# Shaping a minibinder for a NUMOD-like domain protein

A tryptophan set in a loop is the most distinctive residue of this binding site, which also includes a helical patch of nonpolar side chains, threonines and arginines. The target is a DNA endonuclease I-HmuI-like NUMOD-like domain-containing protein from Gammaproteobacteria, and the binder is a helical minibinder of 67 residues.

Target sequence: MSLIQQIAEWVHARSGGAISAEVAAEFSLTVSKASIAMGQILKETRFTARTEHFCLVGDNGKGRHTRRLYVDVVKPPQWRKTPVIGTAGDQVVRFPSITEAETQGGFVRVSITRCLAGQQKKHGGYSWQIDTTKGSTSCTAITTP

Starting binder: SLPEEERAIYLLERILDGDKKADKELAQFLKDNRKILKKGKSEKFYNTVSSIVIEYGSEEAYFILNQ

The predicted pose of the binder on its target:
């Protein structure tokens, strides 16, 4: 389980949420790293999270701006099955995973994997690629032979 | 192909189907064998597989690979 997931679950279990110092203490982080982790929790769609901002008066009488993180909903980590697409001229086959390409399409999982990694040009008469029809902005892992 | 490439393929196969243990294991393996894999003909393979781990793997795998 990732550190971000652990922090989110711990904050979710708290009735009053958490500030960065409390997260830092619980997970043996610096306050700076705890604050960064809280920001990442706010960005992740698997969590429903929010902050309240306020000032705390320290022992020296100076106010410090801080934020309290609340995590209202925590989804379990979603392991992403990687959809794949095979092309052969005008023909296209699509599967939500290499396991389904095997069980539904009769293809060999490791051969598809070799195609995706660039070790093999074709399998079963198809060129194989990760199906990127939605949302990909990363470096391509797909190489056409 | 190198034995390191074959082991990476096996782990990558498991990652593509969402096996959580395989993604961290592959990230660690790529990190530990970076010098061997980021050379010559294997560099394209290394870059391709690393990109898959970065884009589709867990956050833990990402942080291991970037250490």
């Amino acid at each position: 389980m990732s550190l971000i997931q652990q922090i989110a679950e711990w904050v979710h279990a708290r009735s009053g949420g958490a500030i960065s110092a409390e997260v830092a203490a619980e997970f043996s982080l610096t306050v700076s790293k705890a604050s960064i982790a809280m920001g990442q929790i706010l960005k992740e769609t698997r969590f429903t999270a929010r902050t309240e901002h306020f000032c705390l008066v320290g022992d020296n009488g100076k106010g410090r701006h801080t934020r309290r993180l609340y995590v209202d909903v925590v989804k379990p980590p979603q392991w992403r099955k990687t959809p794949v697409i095979g092309t052969a001229g005008d023909q296209v086959v699509r599967f939500p995973s290499i396991t389904e390409a095997e069980t539904q399409g009769g293809f060999v999982r490791v051969s598809i994997t070799r195609c995706l990694a660039g070790q093999q040009k074709k399998h079963g008469g198809y060129s194989w690629q990760i199906d990127t029809t939605k949302g990909s902005t990363s470096c391509t892992a797909i190489t056409t032979p | 192909s190198l034995p390191e490439e074959e082991r990476a393929i096996y782990l990558l196969e498991r990652i593509l189907d969402g096996d959580k243990k395989a993604d961290k294991e592959l990230a660690q393996f790529l990190k530990d064998n970076r010098k061997i894999l980021k050379k010559g003909k294997s560099e394209k393979f290394y870059n391709t597989v690393s990109s898959i781990v970065i884009e589709y793997g867990s956050e833990e795998a990402y942080f291991i690979l970037n250490q």

All structures and outcomes here are computed, and none has been confirmed by experiment. Each step alters the best design so far, initially the starting binder, and is judged against it.

## Step 1: I9Y

Ile9, in the binder's first helix, rests against the target's Thr113, Arg114 and Gln119. What happens with tyrosine in its place?

Result: The variant is a far poorer predicted binder, and Ile9 stays. No reliable bound arrangement emerges, so the new contacts are unknown. The ring may be too bulky for this spot.

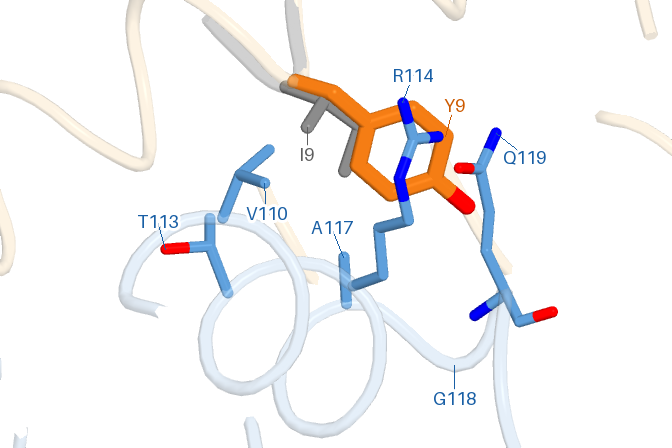
I9Y overlaid on the earlier pose near target Thr113, Arg114 and Gln119, with the old side chain gray, the new one orange and target residues blue. The close-ups each come from a single predicted structure, whose polar contacts are dashed; the text counts only contacts that most of the models share.

## Step 2: G18M

Gly18 sits in a binder loop and just grazes the target's Trp79 and Arg80. How does methionine fare there?

Result: The modelled interface deteriorates sharply, and Gly18 is kept. The binder can no longer be placed with confidence. The loop may need a backbone shape that glycine adopts easily, or may lack room for a side chain.

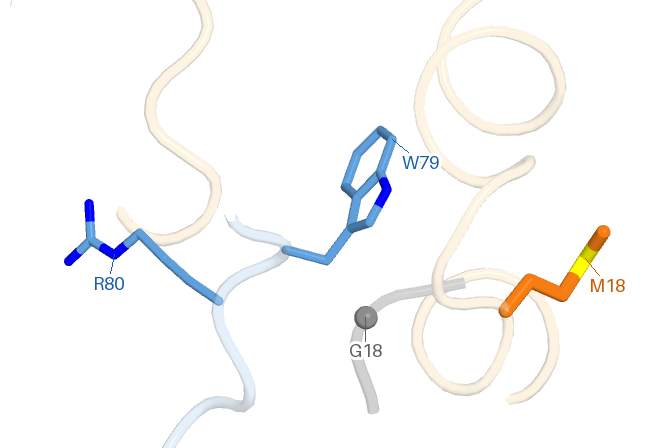
G18M overlaid on the earlier pose, beside target Trp79 and Arg80.

## Step 3: L12Y

Leu12, in the binder's first helix, contacts the target's Thr113. What does tyrosine do here?

Result: The change is computed to be unfavorable and is dropped. The variant's position on the target is uncertain, but a rigid ring with a polar tip plausibly fits less well than leucine.

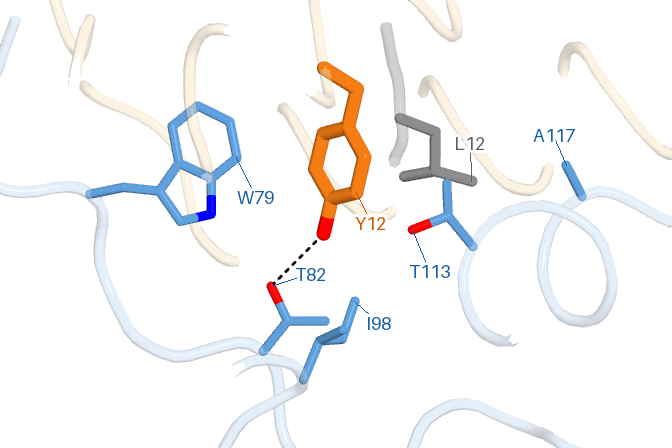
L12Y with target Trp79, Thr82, Ile98, Thr113 and Ala117.

## Step 4: I52F

Ile52, in the binder's third helix, lies against the target's Ile130. How does phenylalanine compare?

Result: Predicted binding is about the same, so Ile52 stays. Phe52 also meets Ile130, but the binder shifts: its Asp17 loses a hydrogen bond to the backbone of target Thr99, and its Lys20 leaves target Trp79. These losses may offset any benefit from the ring.

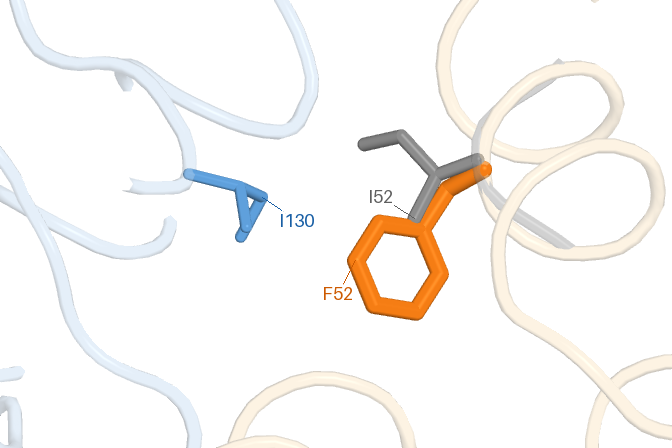
I52F beside target Ile130, with the old binder overlaid on the new pose.

## Step 5: Y56S

Tyr56, also in the binder's third helix, leans on the target's Thr82 and Ile130. What follows when it becomes serine?

Result: The change is predicted to impair binding severely and is discarded. No dependable complex is modelled. Serine is probably too short to cover the surface that the ring covers.

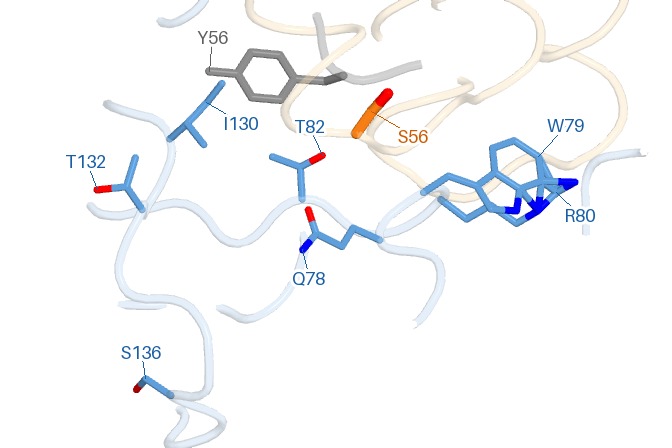
Y56S with target residues including Trp79, Thr82 and Ile130.

## Step 6: I9D

What if binder Ile9, which touches the target's Thr113, Arg114 and Gln119, becomes a negatively charged aspartate?

Result: This is computed to be strongly unfavorable, and Ile9 remains. The binding geometry is unresolved. Although Arg114 offers an opposite charge, both this step and I9Y suggest that the position prefers a nonpolar side chain of moderate size.

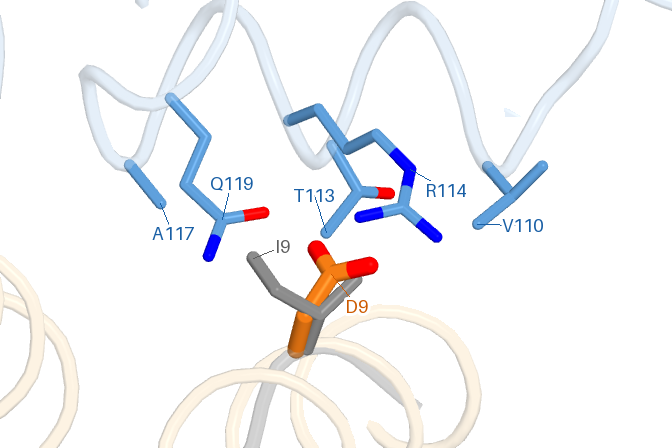
I9D overlaid on the earlier pose, near target Thr113, Arg114 and Gln119.

## Step 7: L16S

Leu16, in the binder's first helix, nestles against the target's Thr82, and their backbones share a hydrogen bond. What is the effect of serine?

Result: The variant is a much poorer predicted binder and is set aside. It has no trustworthy placement on the target. Serine has the same backbone groups, so the loss of leucine's nonpolar bulk is the likelier cause.

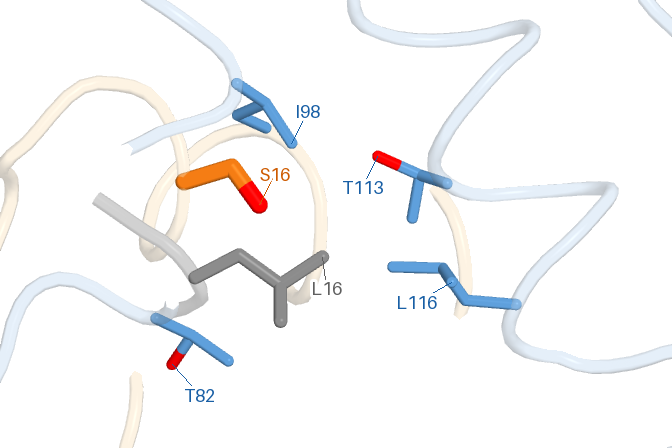
L16S overlaid on the earlier pose, among target Thr82, Ile98, Thr113 and Leu116.

## Step 8: E13K

Glu13, in the binder's first helix, touches the target's Ile98, Arg109, Val110 and Thr113, forming a salt bridge with Arg109 and a hydrogen bond to the Val110 backbone. What does lysine do in its place?

Result: The change is predicted to diminish binding greatly and is not kept. No reliable pose is available to inspect, but a positive charge beside Arg109 is probably repelled.

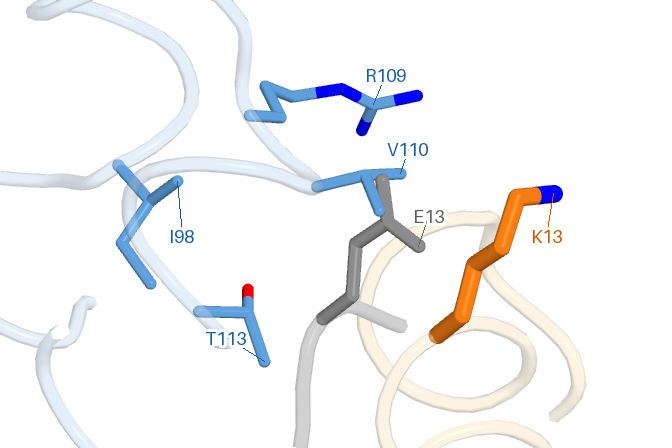
E13K with target Ile98, Arg109, Val110 and Thr113.

## Step 9: I52L and E59D

Binder Ile52 contacts the target's Ile130, while Glu59, in the binder's fourth helix, forms a salt bridge with target Arg46. What happens when they become leucine and aspartate, respectively?

Result: The modelled interface improves, and both changes are carried forward. Leu52 only brushes target Leu116 and Ile130, Asp59 has no consistent partner, and binder Ile9 loses touch with target Gln119. These contacts do not explain the gain, and neither change can be credited alone.

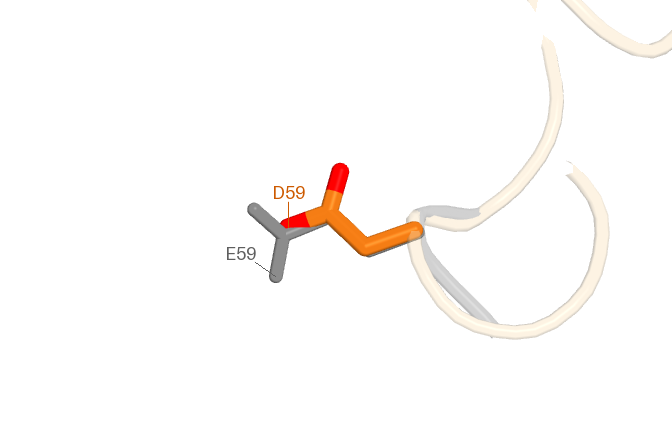
E59D with the old binder overlaid on the new pose and no target residue near enough to draw.

## Step 10: E13M

Binder Glu13 now lies against the target's Ile98, Val110 and Thr113 and still pairs with Arg109. How does uncharged methionine fare?

Result: The variant is a better predicted binder and becomes the best design so far. Met13 settles against Arg109, Val110 and Thr113. The salt bridge is dispensable, perhaps because a nonpolar chain is easier to bury here than a charged one.

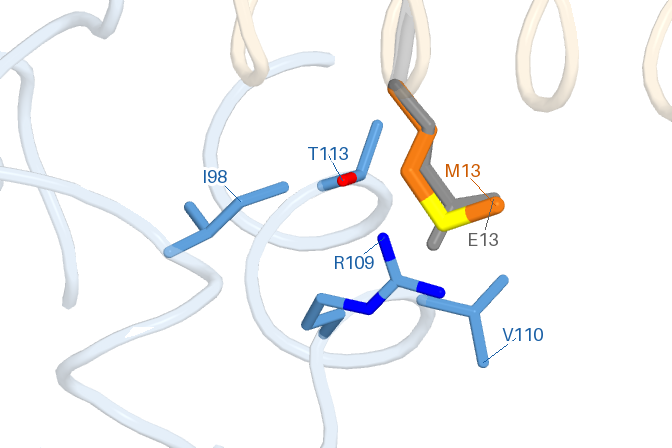
E13M near target Ile98, Arg109, Val110 and Thr113, with the old binder overlaid on the new pose.

## Step 11: M13I

With binder Met13 touching the target's Arg109, Val110 and Thr113, how does branched isoleucine compare?

Result: The modelled interface holds about level, and Met13 stays. Ile13 keeps Val110 and Thr113 and meets target Ile98 instead of Arg109. Nonpolar character seems to matter more here than exact shape.

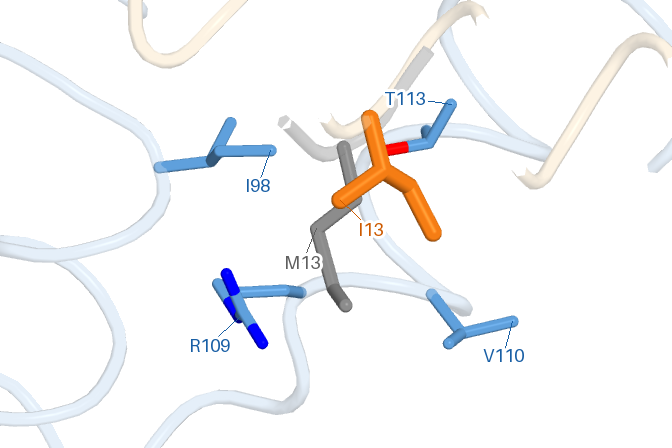
M13I among target Ile98, Arg109, Val110 and Thr113.

## Step 12: D17L

Asp17, at the end of the binder's first helix, touches the target's Ile98, hydrogen-bonds to Thr99 and forms a salt bridge with Arg109. What comes of leucine here?

Result: The change is computed to be highly unfavorable, so Asp17 remains. Leu17 rests on Ile98 and Arg109 but makes neither polar interaction, and nonpolar contact apparently cannot compensate.

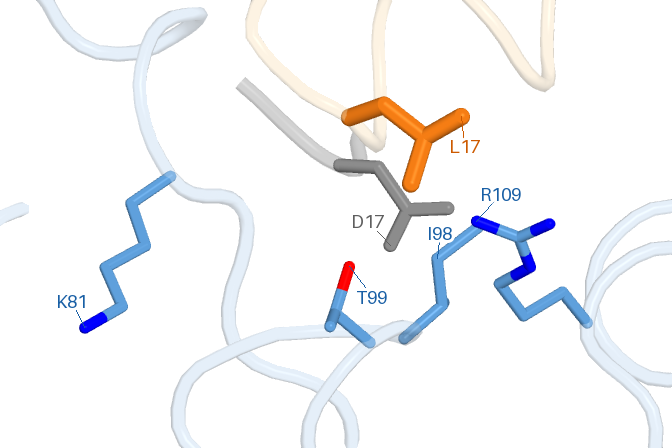
D17L with target Lys81, Ile98, Thr99 and Arg109.

## Step 13: K44R

Lys44, in the binder's third helix, has no lasting contact with the target. What does a switch to arginine bring?

Result: Predicted binding is essentially unchanged, and Lys44 is retained. Arg44 finds no steady partner either, as might be expected when one positive residue replaces another outside the interface.

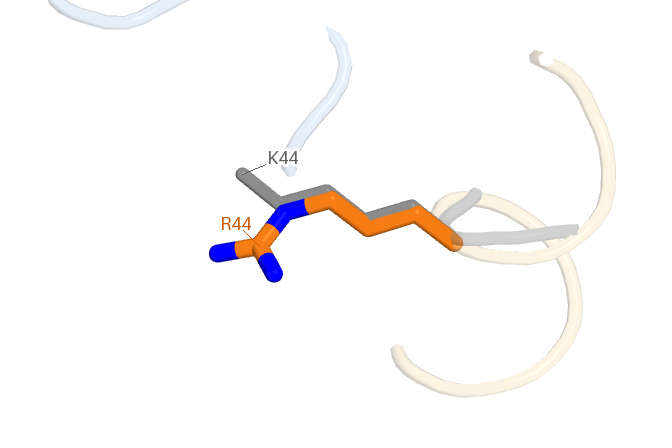
K44R with the old binder overlaid on the new pose and no target residue within drawing range.

## Step 14: I15F

Ile15, in the binder's first helix, sits against the target's Trp79. What happens with phenylalanine?

Result: The change is predicted to boost binding and joins the best design so far. Phe15 contacts target Gln78 instead. The broader ring may fit this target loop better, though the exchange of partners does not establish why.

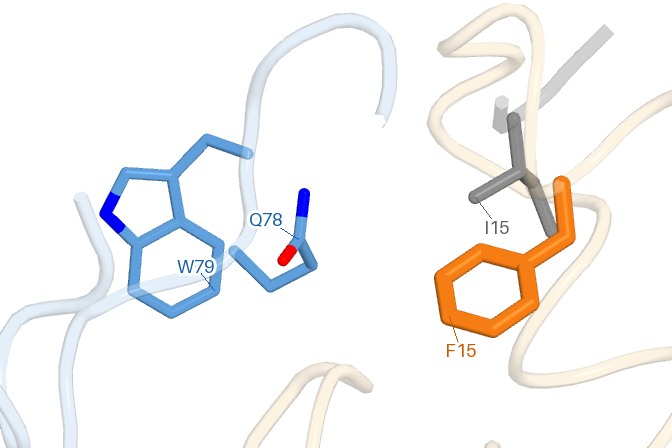
I15F beside target Gln78 and Trp79.

## Step 15: L16A and E55H

Binder Leu16 now touches the target's Thr82, Ile98, Thr113 and Leu116 and keeps its backbone hydrogen bond to Thr82. Glu55, in the binder's third helix, has no regular target partner. How do alanine at 16 and histidine at 55 fare together?

Result: The modelled interface deteriorates greatly, and neither change is kept. Ala16 retains only the backbone bond, and His55 makes no stable contact. Lost leucine packing is the likely cause, in line with L16S, although an effect of E55H cannot be excluded.

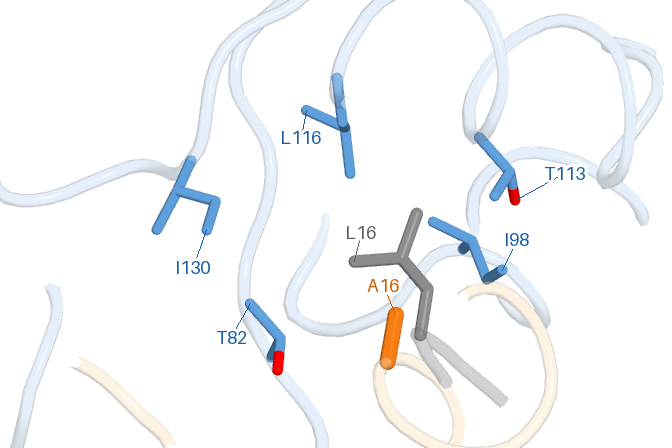
L16A with target Thr82, Ile98, Thr113, Leu116 and Ile130.

## Step 16: D17Q

Binder Asp17 contacts the target's Ile98, hydrogen-bonds to both the side chain and backbone of Thr99, and pairs with Arg109. What does neutral, polar glutamine do?

Result: The variant is a poorer predicted binder, and Asp17 stays. Gln17 touches Ile98 and Arg109 and hydrogen-bonds to the arginine, but the salt bridge and the Thr99 bonds are gone. Together with D17L, this suggests that a short acidic side chain best serves both partners.

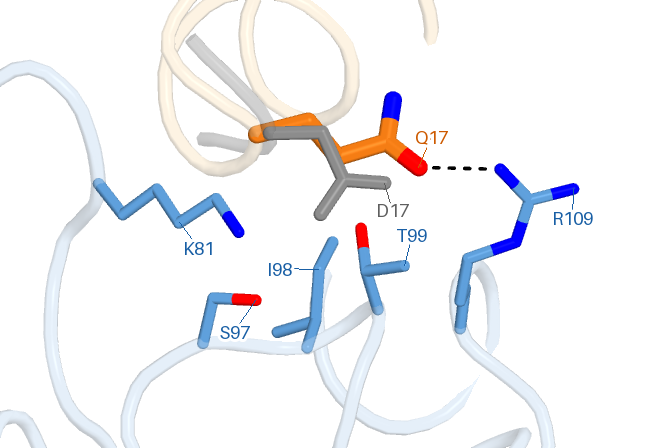
D17Q with target residues including Ile98, Thr99 and Arg109.

## Step 17: K24E

Lys24, in the binder's second helix, makes no persistent target contact. What follows when glutamate reverses its charge?

Result: The change is predicted to improve binding and is kept. Glu24 only skims target Trp79, which hardly explains the gain. A less positive binder surface may suit a target loop that also carries Arg80 and Lys81.

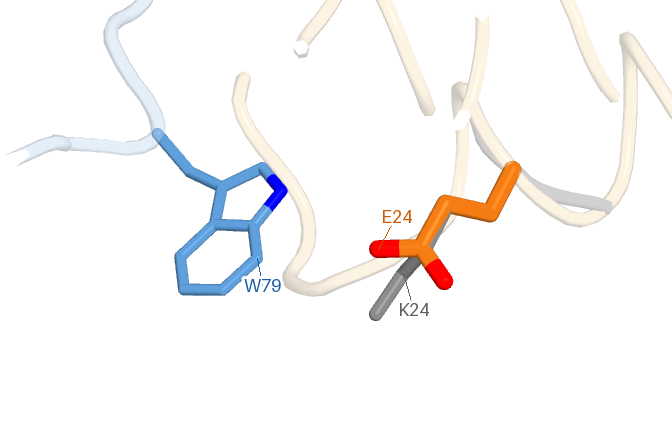
K24E near target Trp79, with the old binder overlaid on the new pose.

## Which design comes out best?

The overall best carries E13M, I15F, K24E, I52L and E59D. It is a far better predicted binder than the start, and its interface is modelled with confidence.

Final binder: SLPEEERAIYLLMRFLDGDKKADEELAQFLKDNRKILKKGKSEKFYNTVSSLVIEYGSDEAYFILNQ

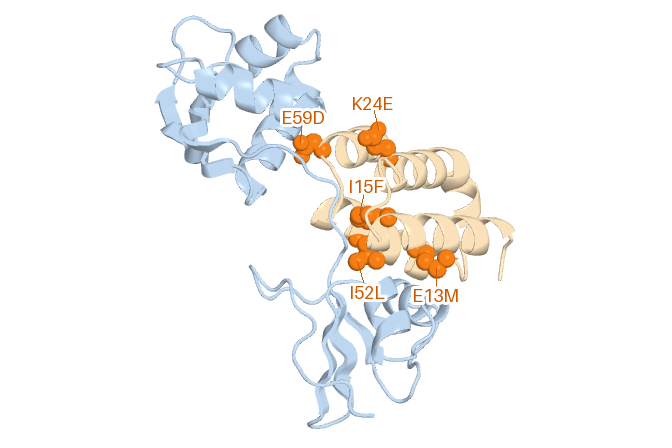
The final complex, with the target pale blue, the binder pale orange and the side chains that differ from the start as orange spheres.

## What does this target want from a binder?

The predictions favor a first helix that lays medium-sized nonpolar side chains around the target's Thr113: isoleucine at binder position 9, leucine at 12 and 16, and methionine or isoleucine at 13. Beside them, they favor Asp17, which links to target Thr99 and Arg109. Positions 13 and 17 both reach that arginine, yet only 17 appears to need an acid.

In the binder's third helix, the large ring of Tyr56 is favored against target Ile130, while Leu52, on target Leu116, is supported only together with Asp59. Phe15, Gly18 and Glu24 are preferred near the target's Trp79 loop, for less certain reasons. Other final contacts are untested, including binder Glu6 with target Arg114, binder Phe45 with target Ala117 and Gln119, and binder Phe63 with target Leu3, Ile4 and Ala37.

The predictions argue against tyrosine at binder positions 9 or 12, aspartate at 9, lysine at 13, small side chains at 16 or 56, leucine or glutamine at 17, and methionine at 18.